# A nanobody against a molybdopterin synthase sulfur carrier subunit

A phenylalanine in a loop of the target meets this nanobody's framework directly, away from its antigen-binding loops. The target is the molybdopterin synthase sulfur carrier subunit from Thermoprotei. Nothing here comes from a binding experiment: all structures and effects are computed predictions.

Target sequence: MKITILFFATLRDKFGKEKTVKLNRNSTRLIEVISKVDGLKEEIVEGGSIKKMYKILVNGINVEFLDKLDTLVRDGDEICIFPPAGGG

Starting nanobody: QVQLQESGGGLVQAGSSLRLACAATGSSVSLWIMGWYRQAPGKQRGMVAIIFDDGRTNYADSVKGRFTISRDNAKNTVYLQMNSLKPEDTATYYCHAASYDDDDDDGYLYMYWGQGTQVTVSS

Modelled complex:
């Protein structure tokens, strides 16, 4: 399967605008996809949870309304990652 | 800066229809991802329907074929047509707006919630 991750705002400086993750599976958990991108897990995950004020959308749906890091993702899914909003 | 105001909720019998509206003020939402979420007592708030700026839609499995999200950009309003209502649809329904600027200078996610409107479906 092939998953596209889009990075926004200051995350673009660290990770670029997008990364593609390829896996020999039909589906996997969001945390497994995050773990395939060097440095990303350390940036957005703490103690097994998404860091406060980071937002992750899977196909436009905030994962806080799904299964968070355990959310299942499939071939062709789009993941958008946003850092904490600027103060203001 | 954006305010969302829901209307159209109420008490209805199973099998009835309702149409929710979410009027946005403060900014145009025509390029935003708009959606409806619901929360029943003792449950987490969950996605019901979303509509993208290009008109693509996404629905929770439990409402597919019964609910339709639409937008009227001239009225800055998003609708949820709810047909064949079931007692399981009883919840507070919240309008949700998501905006992110894809300009080169700012790509932060901004999210807004309405106050909610109650839908109660009796058997």
């Amino acid at each position: 399967m092939k998953i596209t991750i889009l990075f926004f705002a200051t995350l673009r400086d660290k990770f670029g605008k997008e990364k593609t993750v390829k896996l020999n599976r039909n589906s996997t958990r969001l945390i497994e996809v995050i773990s395939k991108v060097d440095g990303l897990k350390e940036e957005i995950v703490e103690g097994g949870s998404i860091k406060k004020m980071y937002k992750i959308l899977v196909n436009g749906i905030n994962v806080e309304f799904l299964d968070k890091l355990d959310t299942l993702v499939r071939d062709g899914d789009e993941i958008c990652i946003f850092p904490p909003a600027g103060g203001g | 800066q954006v305010q969302l105001q829901e209307s159209g909720g109420g008490l209805v019998q199973a099998g009835s229809s309702l149409r929710l509206a979410c009027a946005a003020t403060g900014s145009s939402v025509s390029l935003w991802i708009m959606g409806w979420y619901r929360q029943a007592p003792g449950k987490q708030r969950g996605m019901v329907a979303i509509i993208f700026d290009d008109g693509r839609t996404n629905y929770a499995d439990s409402v597919k074929g019964r609910f339709t999200i639409s937008r009227d950009n001239a009225k800055n309003t998003v609708y949820l047509q709810m047909n064949s209502l079931k007692p399981e649809d009883t919840a507070t329904y919240y309008c949700h707006a998501a905006s992110y600027d894809d300009d080169d200078d700012d790509g932060y996610l901004y999210m807004y919630w309405g106050q909610g409107t109650q839908v109660t479906v009796s058997s």

Residues are numbered sequentially along each chain, without an antibody numbering scheme. The phenylalanine is the target's F65, surrounded by binder residues Y37, R45 and W113. Next to it, the binder's M47 and CDR2 cover the target's N59–I61 loop, while CDR3 lies across the target's F8, L57 and F82. Every mutation is in the binder, and each mutant is built on and compared with the best design so far.

## CDR3 residues 107–109

The first mutation, Y108→E, replaces a CDR3 tyrosine resting against the target's A9, P83, P84 and A85. It is predicted to weaken binding. The mutant has no reliable docking position, perhaps because a charged carboxylate is a poor partner for alanines and prolines.

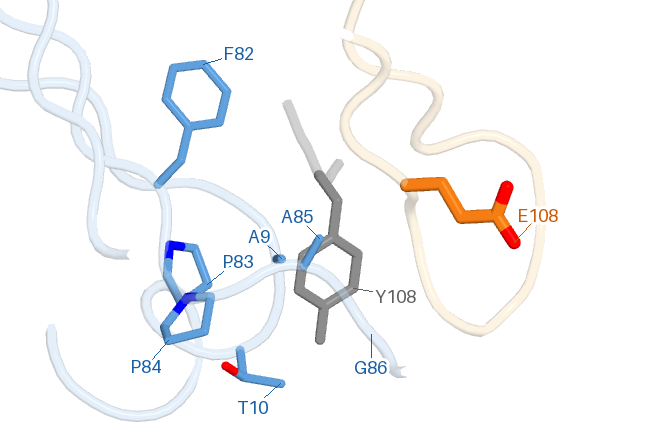
Y108→E laid onto the earlier pose near target A9 and P83–A85, with the old side chain gray, the new one orange and target residues blue. Each close-up shows one of several predicted models, with close polar atoms joined by dashes; the discussion ignores those that don't recur across predictions.

L109→R alters a leucine that sits against K55, L57 and F82 on the target's strands. The calculation disfavors it. No dependable complex emerges; arginine would bring positive charge to a largely hydrophobic spot beside a lysine.

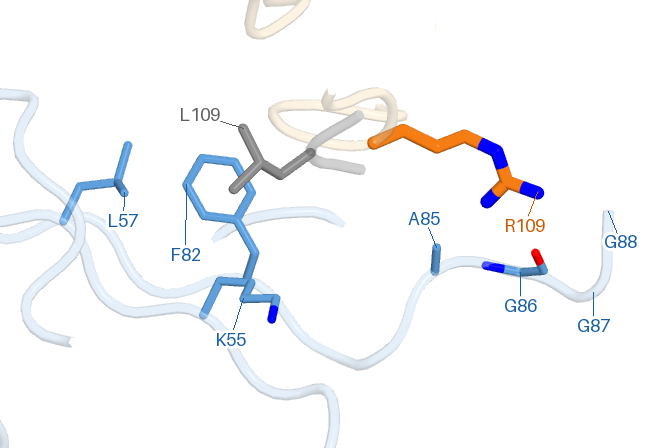
L109→R laid onto the earlier pose, with target K55, L57 and F82.

G107→E adds a side chain where glycine only grazes the target's F8, A9 and F82. Predicted binding weakens. The placement becomes uncertain, possibly because the loop needs the small size or backbone freedom of glycine.

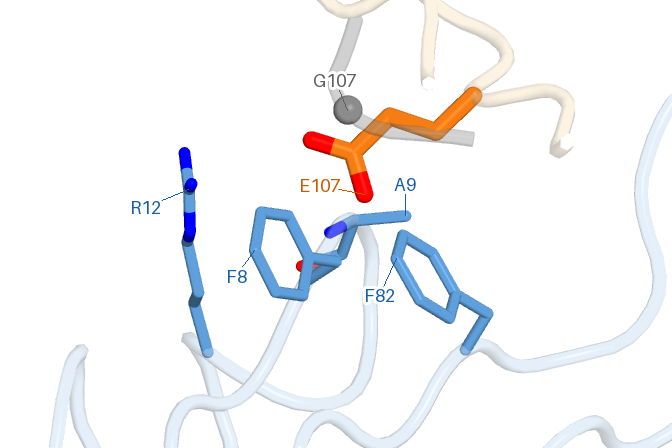
G107→E beside target F8, A9, R12 and F82.

Y100→R/G107→S/Y108→H/L109→F changes that whole stretch along with Y100, which lies on the target's F8 and F82. This mutant is disfavored too. It lacks a trustworthy pose, and the loss cannot be assigned to any one mutation.

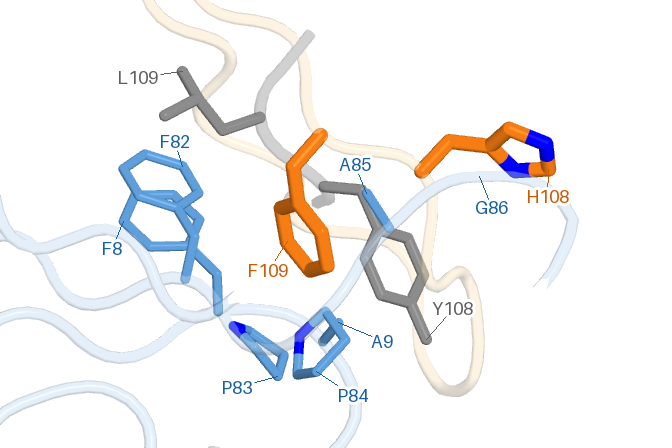
L109→F and Y108→H near target F8, A9, F82 and P83–G86.

Y108→H on its own puts a smaller, more polar ring in place of the tyrosine at the target's A9 and P83–A85. The model predicts weaker binding. It cannot settle the complex, which suggests that a ring alone does not reproduce tyrosine's fit in the starting design.

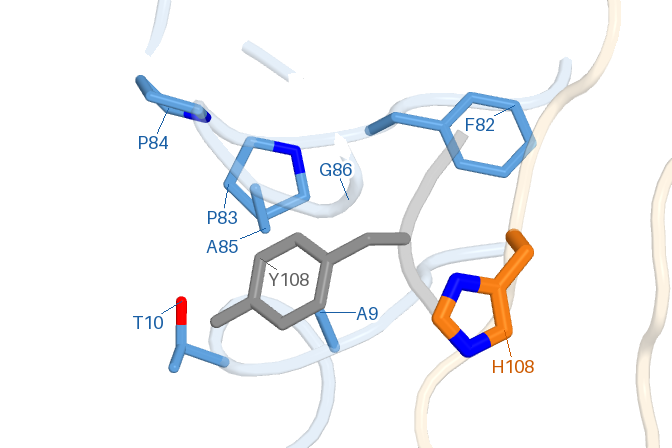
Y108→H with target A9, T10 and F82–G86.

L109→V shortens the side chain facing the target's K55, L57 and F82 while keeping it hydrophobic. It is disfavored by the calculation, and the docking is again doubtful. Taken with the arginine result, this suggests that leucine's reach and shape matter as well as its lack of charge.

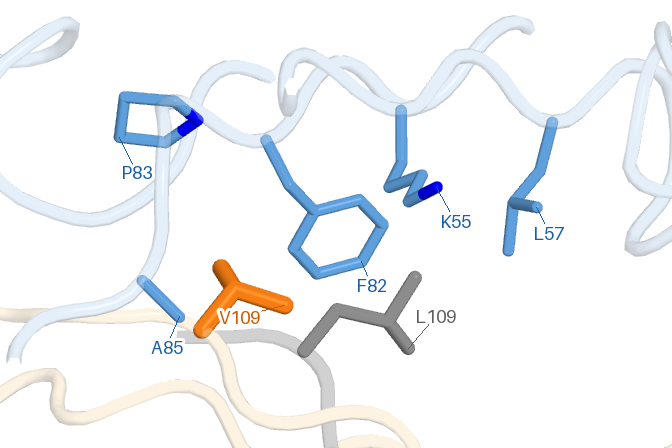
L109→V next to target K55, L57 and F82.

G107→V offers a nonpolar side chain where glycine skims the target's F8, A9 and F82. Binding is expected to weaken, and no clear pose results. With both valine and glutamate disfavored, crowding or backbone strain is a likelier explanation than charge. The starting nanobody remains the best design so far.

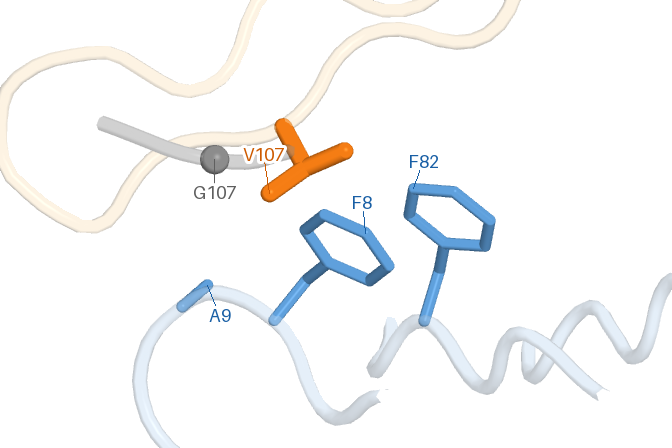
G107→V facing target F8, A9 and F82.

## The flanks of CDR3

M111→E replaces a methionine in slight contact with the target's N62. It is predicted to strengthen binding. The glutamate forms a salt bridge with the target's K55 and a hydrogen bond to N62, so the gain probably comes from giving these polar side chains a partner that methionine could not be. E111 is carried forward.

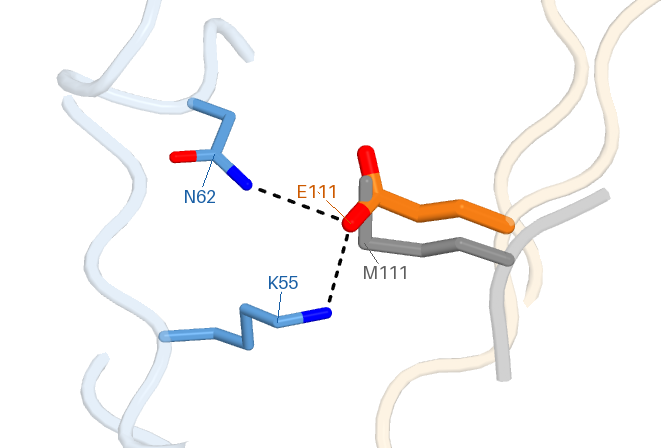
M111→E with target K55 and N62.

F52→L/D101→V/D103→W/D105→W combines a CDR2 mutation with hydrophobic replacements in the acidic run of CDR3. F52 rests on the target's N59 and G60, while the aspartates brush its F8 (D101), K17 (D103), and A9 and R12 (D105). The calculation strongly disfavors this mutant and finds no credible pose. Trading acids near basic residues for bulky rings may be costly, although nothing isolates that effect.

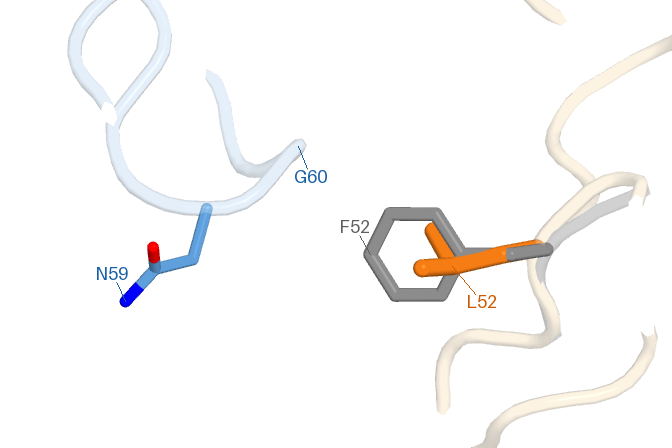
F52→L laid onto the earlier pose, with target N59 and G60.

In Y100→E/D102→G/D106→Y/E111→G, the outgoing Y100 covers the target's F8 and F82, D102 has a backbone hydrogen bond to its R12, D106 grazes its A9, and E111 pairs with its K55 and N62. Predicted binding drops sharply. The complex is left unresolved, plausibly because a charge lands on the aromatic patch just as the salt bridge is removed.

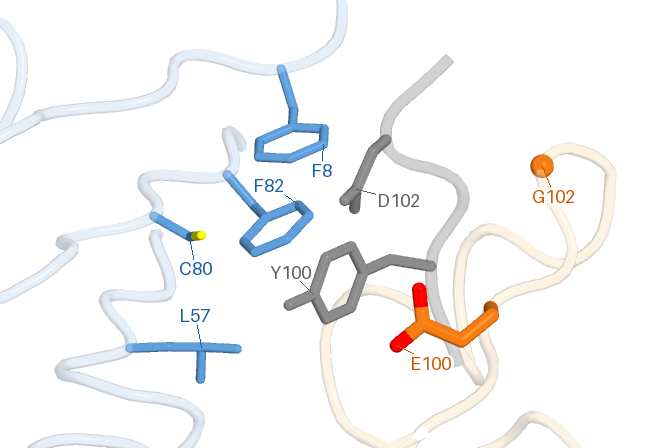
Y100→E and D102→G laid onto the earlier pose, near target F8, L57, C80 and F82.

## CDR1 and the neighboring loops

W32→F changes a CDR1 residue with no consistent target contact. Predicted binding is essentially unchanged. The phenylalanine also stays clear of the target, and the mutation is not kept.

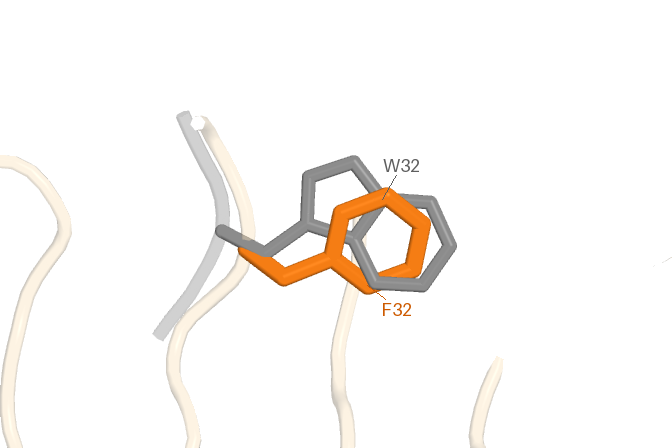
W32→F, with no target residue close enough to draw.

I33→L/D102→Q/D103→E/Y108→V spans CDR1 and CDR3. I33 and D103 lightly touch the target's G60 and K17, respectively; D102 has the backbone bond to its R12, and Y108 lies along its A9 and P83–A85. The mutant is predicted to weaken binding greatly and cannot be placed reliably. Losing the tyrosine may contribute, as in the single mutants at 108, but the effects are not separable.

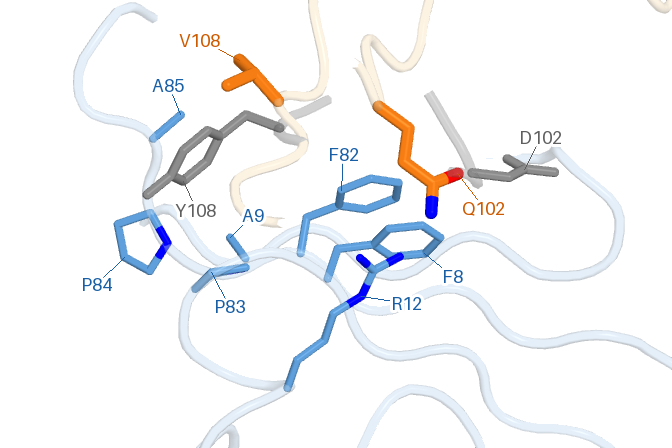
Y108→V and D102→Q near target F8, A9, R12 and F82–A85.

F52→K/S99→T/D104→P/E111→S alters the ring on the target's N59 and G60, a serine with no lasting contact, an aspartate just reaching the target's R12, and the glutamate paired with its K55 and N62. The calculation heavily disfavors the combination. No firm pose is found. Serine cannot make the salt bridge and proline restricts the CDR3 backbone, so either could play a part.

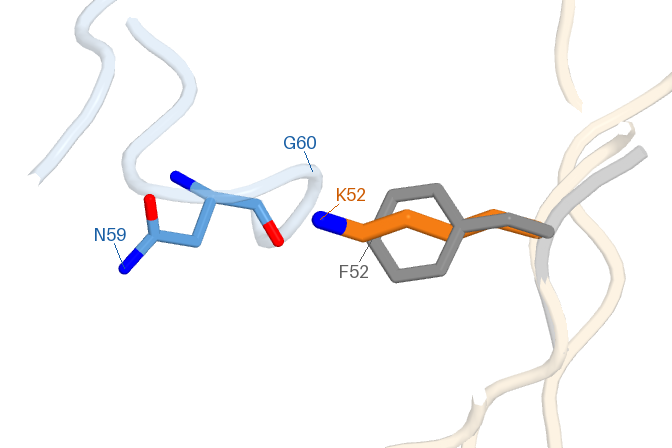
F52→K laid onto the earlier pose, beside target N59 and G60.

S30→R puts a long, charged side chain at another CDR1 position that does not engage the target. The predicted effect is negligible. Arginine finds no steady partner either, and the M111→E mutant remains the best design so far.

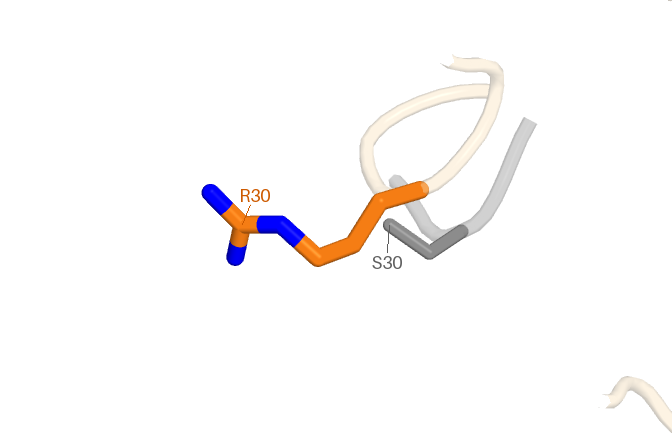
S30→R, with no target residue near enough to show.

## The target's aromatic patch and N59–I61 loop

Y100→I swaps the tyrosine on the target's F8 and F82 for a branched aliphatic residue. The calculation favors it. Isoleucine keeps contact with both rings, although the backbone hydrogen bond from the binder's D102 to the target's R12 disappears. A compact nonpolar side chain may fit the patch more snugly, but the contacts alone do not explain the gain. I100 is kept.

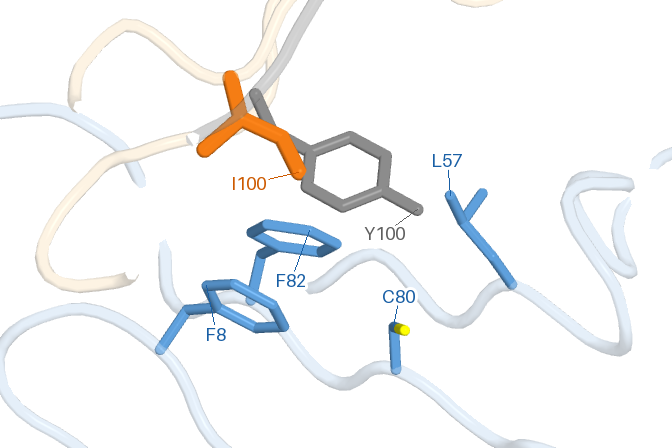
Y100→I with target F8, L57, C80 and F82.

I33→T/F52→K/N58→I/S99→A centers on the target's N59–I61 loop. Beforehand, I33 grazes G60 in that loop, F52 covers N59 and G60, N58 just reaches N59, and S99 has no stable contact. The mutant is predicted to strengthen binding, and all its mutations are carried forward.

The new I58 lies against the target's N59 and I61, K52 only skims N59, and T33 and A99 make no steady contact. Elsewhere, the binder's M47 gains the target's L66, and its D106 forms a main-chain hydrogen bond with the target's A9. The binder's I50 loses the target's G60, and Y108 loses A9 and P83. Added hydrophobic contact at 58 is a plausible contributor, but no mutation is isolated. F52→K also appeared in a strongly disfavored mutant, which shows how little a combination says about one of its members.

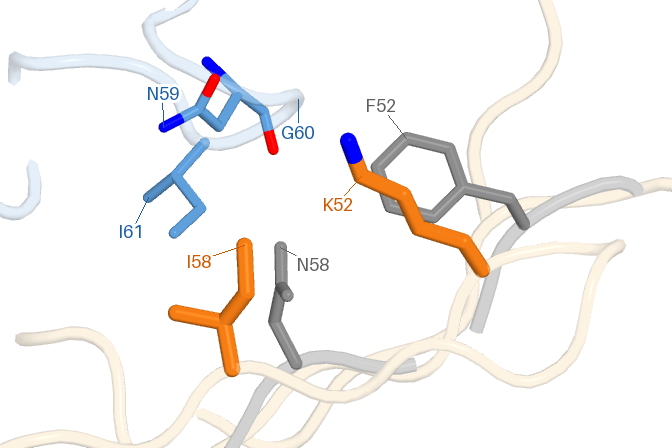
N58→I and F52→K along target N59, G60 and I61.

I50→P/I100→L/Y108→M/E111→D changes the residues on the target's I61 (I50), F8 and F82 (I100), and K55 (E111), along with Y108, which now only brushes the target's F82. Much weaker binding is predicted, and the mutant has no convincing pose. Proline could distort the CDR2 strand and the shorter aspartate might fall short of the lysine, though neither is tested separately.

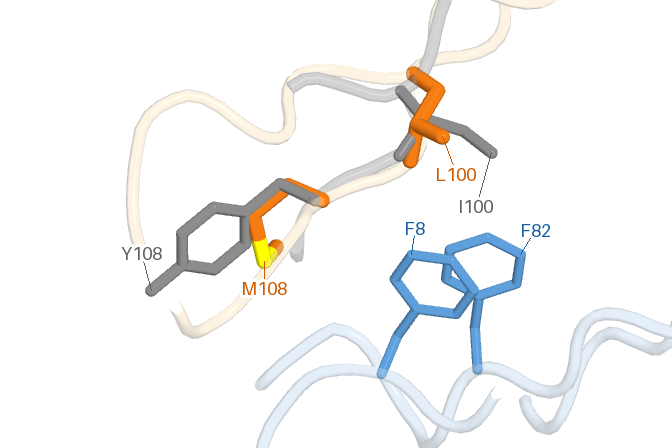
I100→L and Y108→M near target F8 and F82.

I50→V trims one carbon from the CDR2 side chain touching the target's I61. This is favored by the calculation and is kept. Valine holds the same contact, so the reason is not evident; it may simply fit more easily alongside the binder's I58.

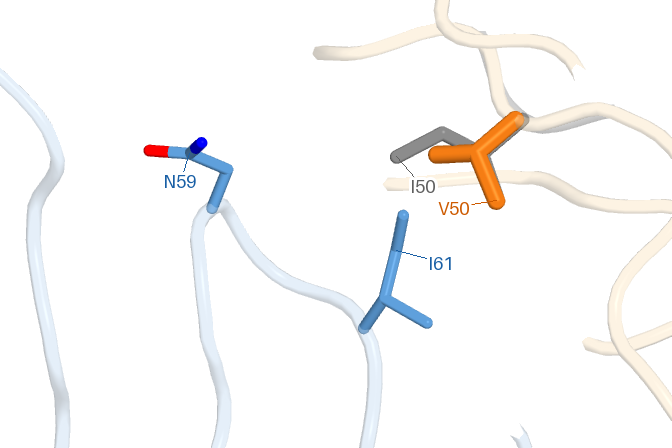
I50→V beside target N59 and I61.

## The whole interface

The best design overall carries I33→T/I50→V/F52→K/N58→I/S99→A/Y100→I/M111→E. Its interface is modelled with confidence, and it is predicted to bind far more strongly than the starting nanobody.

Final nanobody: QVQLQESGGGLVQAGSSLRLACAATGSSVSLWTMGWYRQAPGKQRGMVAVIKDDGRTIYADSVKGRFTISRDNAKNTVYLQMNSLKPEDTATYYCHAAAIDDDDDDGYLYEYWGQGTQVTVSS

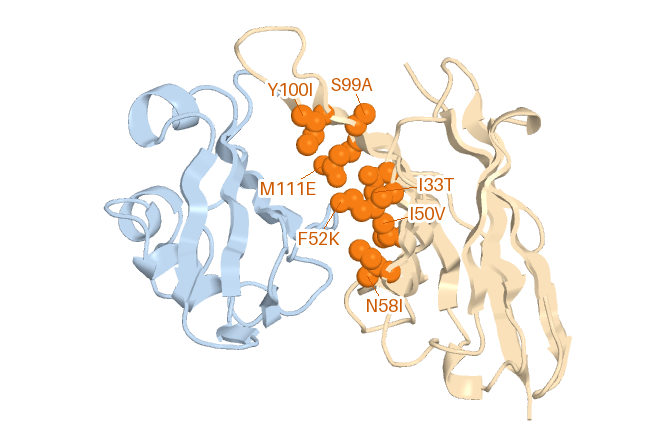
The final complex, with the target pale blue, the binder pale orange and side chains that differ from the start as orange spheres.

The predictions favor nonpolar cover for the target's hydrophobic residues. The binder's Y37, R45 and W113, never varied here, surround the target's F65, while M47 touches the target's I61 and L66 and makes a main-chain hydrogen bond with F65. The aliphatic V50 and I58 complete the contact with the target's I61. In CDR3, isoleucine at 100 suits the target's F8 and F82, and leucine at 109 suits its L57 and F82.

At the edges, the predictions favor acids facing the target's basic residues. The binder's E111 pairs with the target's K55, and in the final model D102 pairs with the target's R12. Backbone hydrogen bonds link the binder's D105 to the target's R12 and D106 to its A9.

The calculations argue against replacing the binder's G107 or shortening or charging its L109. Y108 is also safest left alone: every mutant that replaces it is disfavored, even though it contributes little contact in the end. Combinations that remove E111 or rewrite the aspartate run fare poorly, while the CDR1 mutations at 30 and 32, away from the target, offer no predicted gain.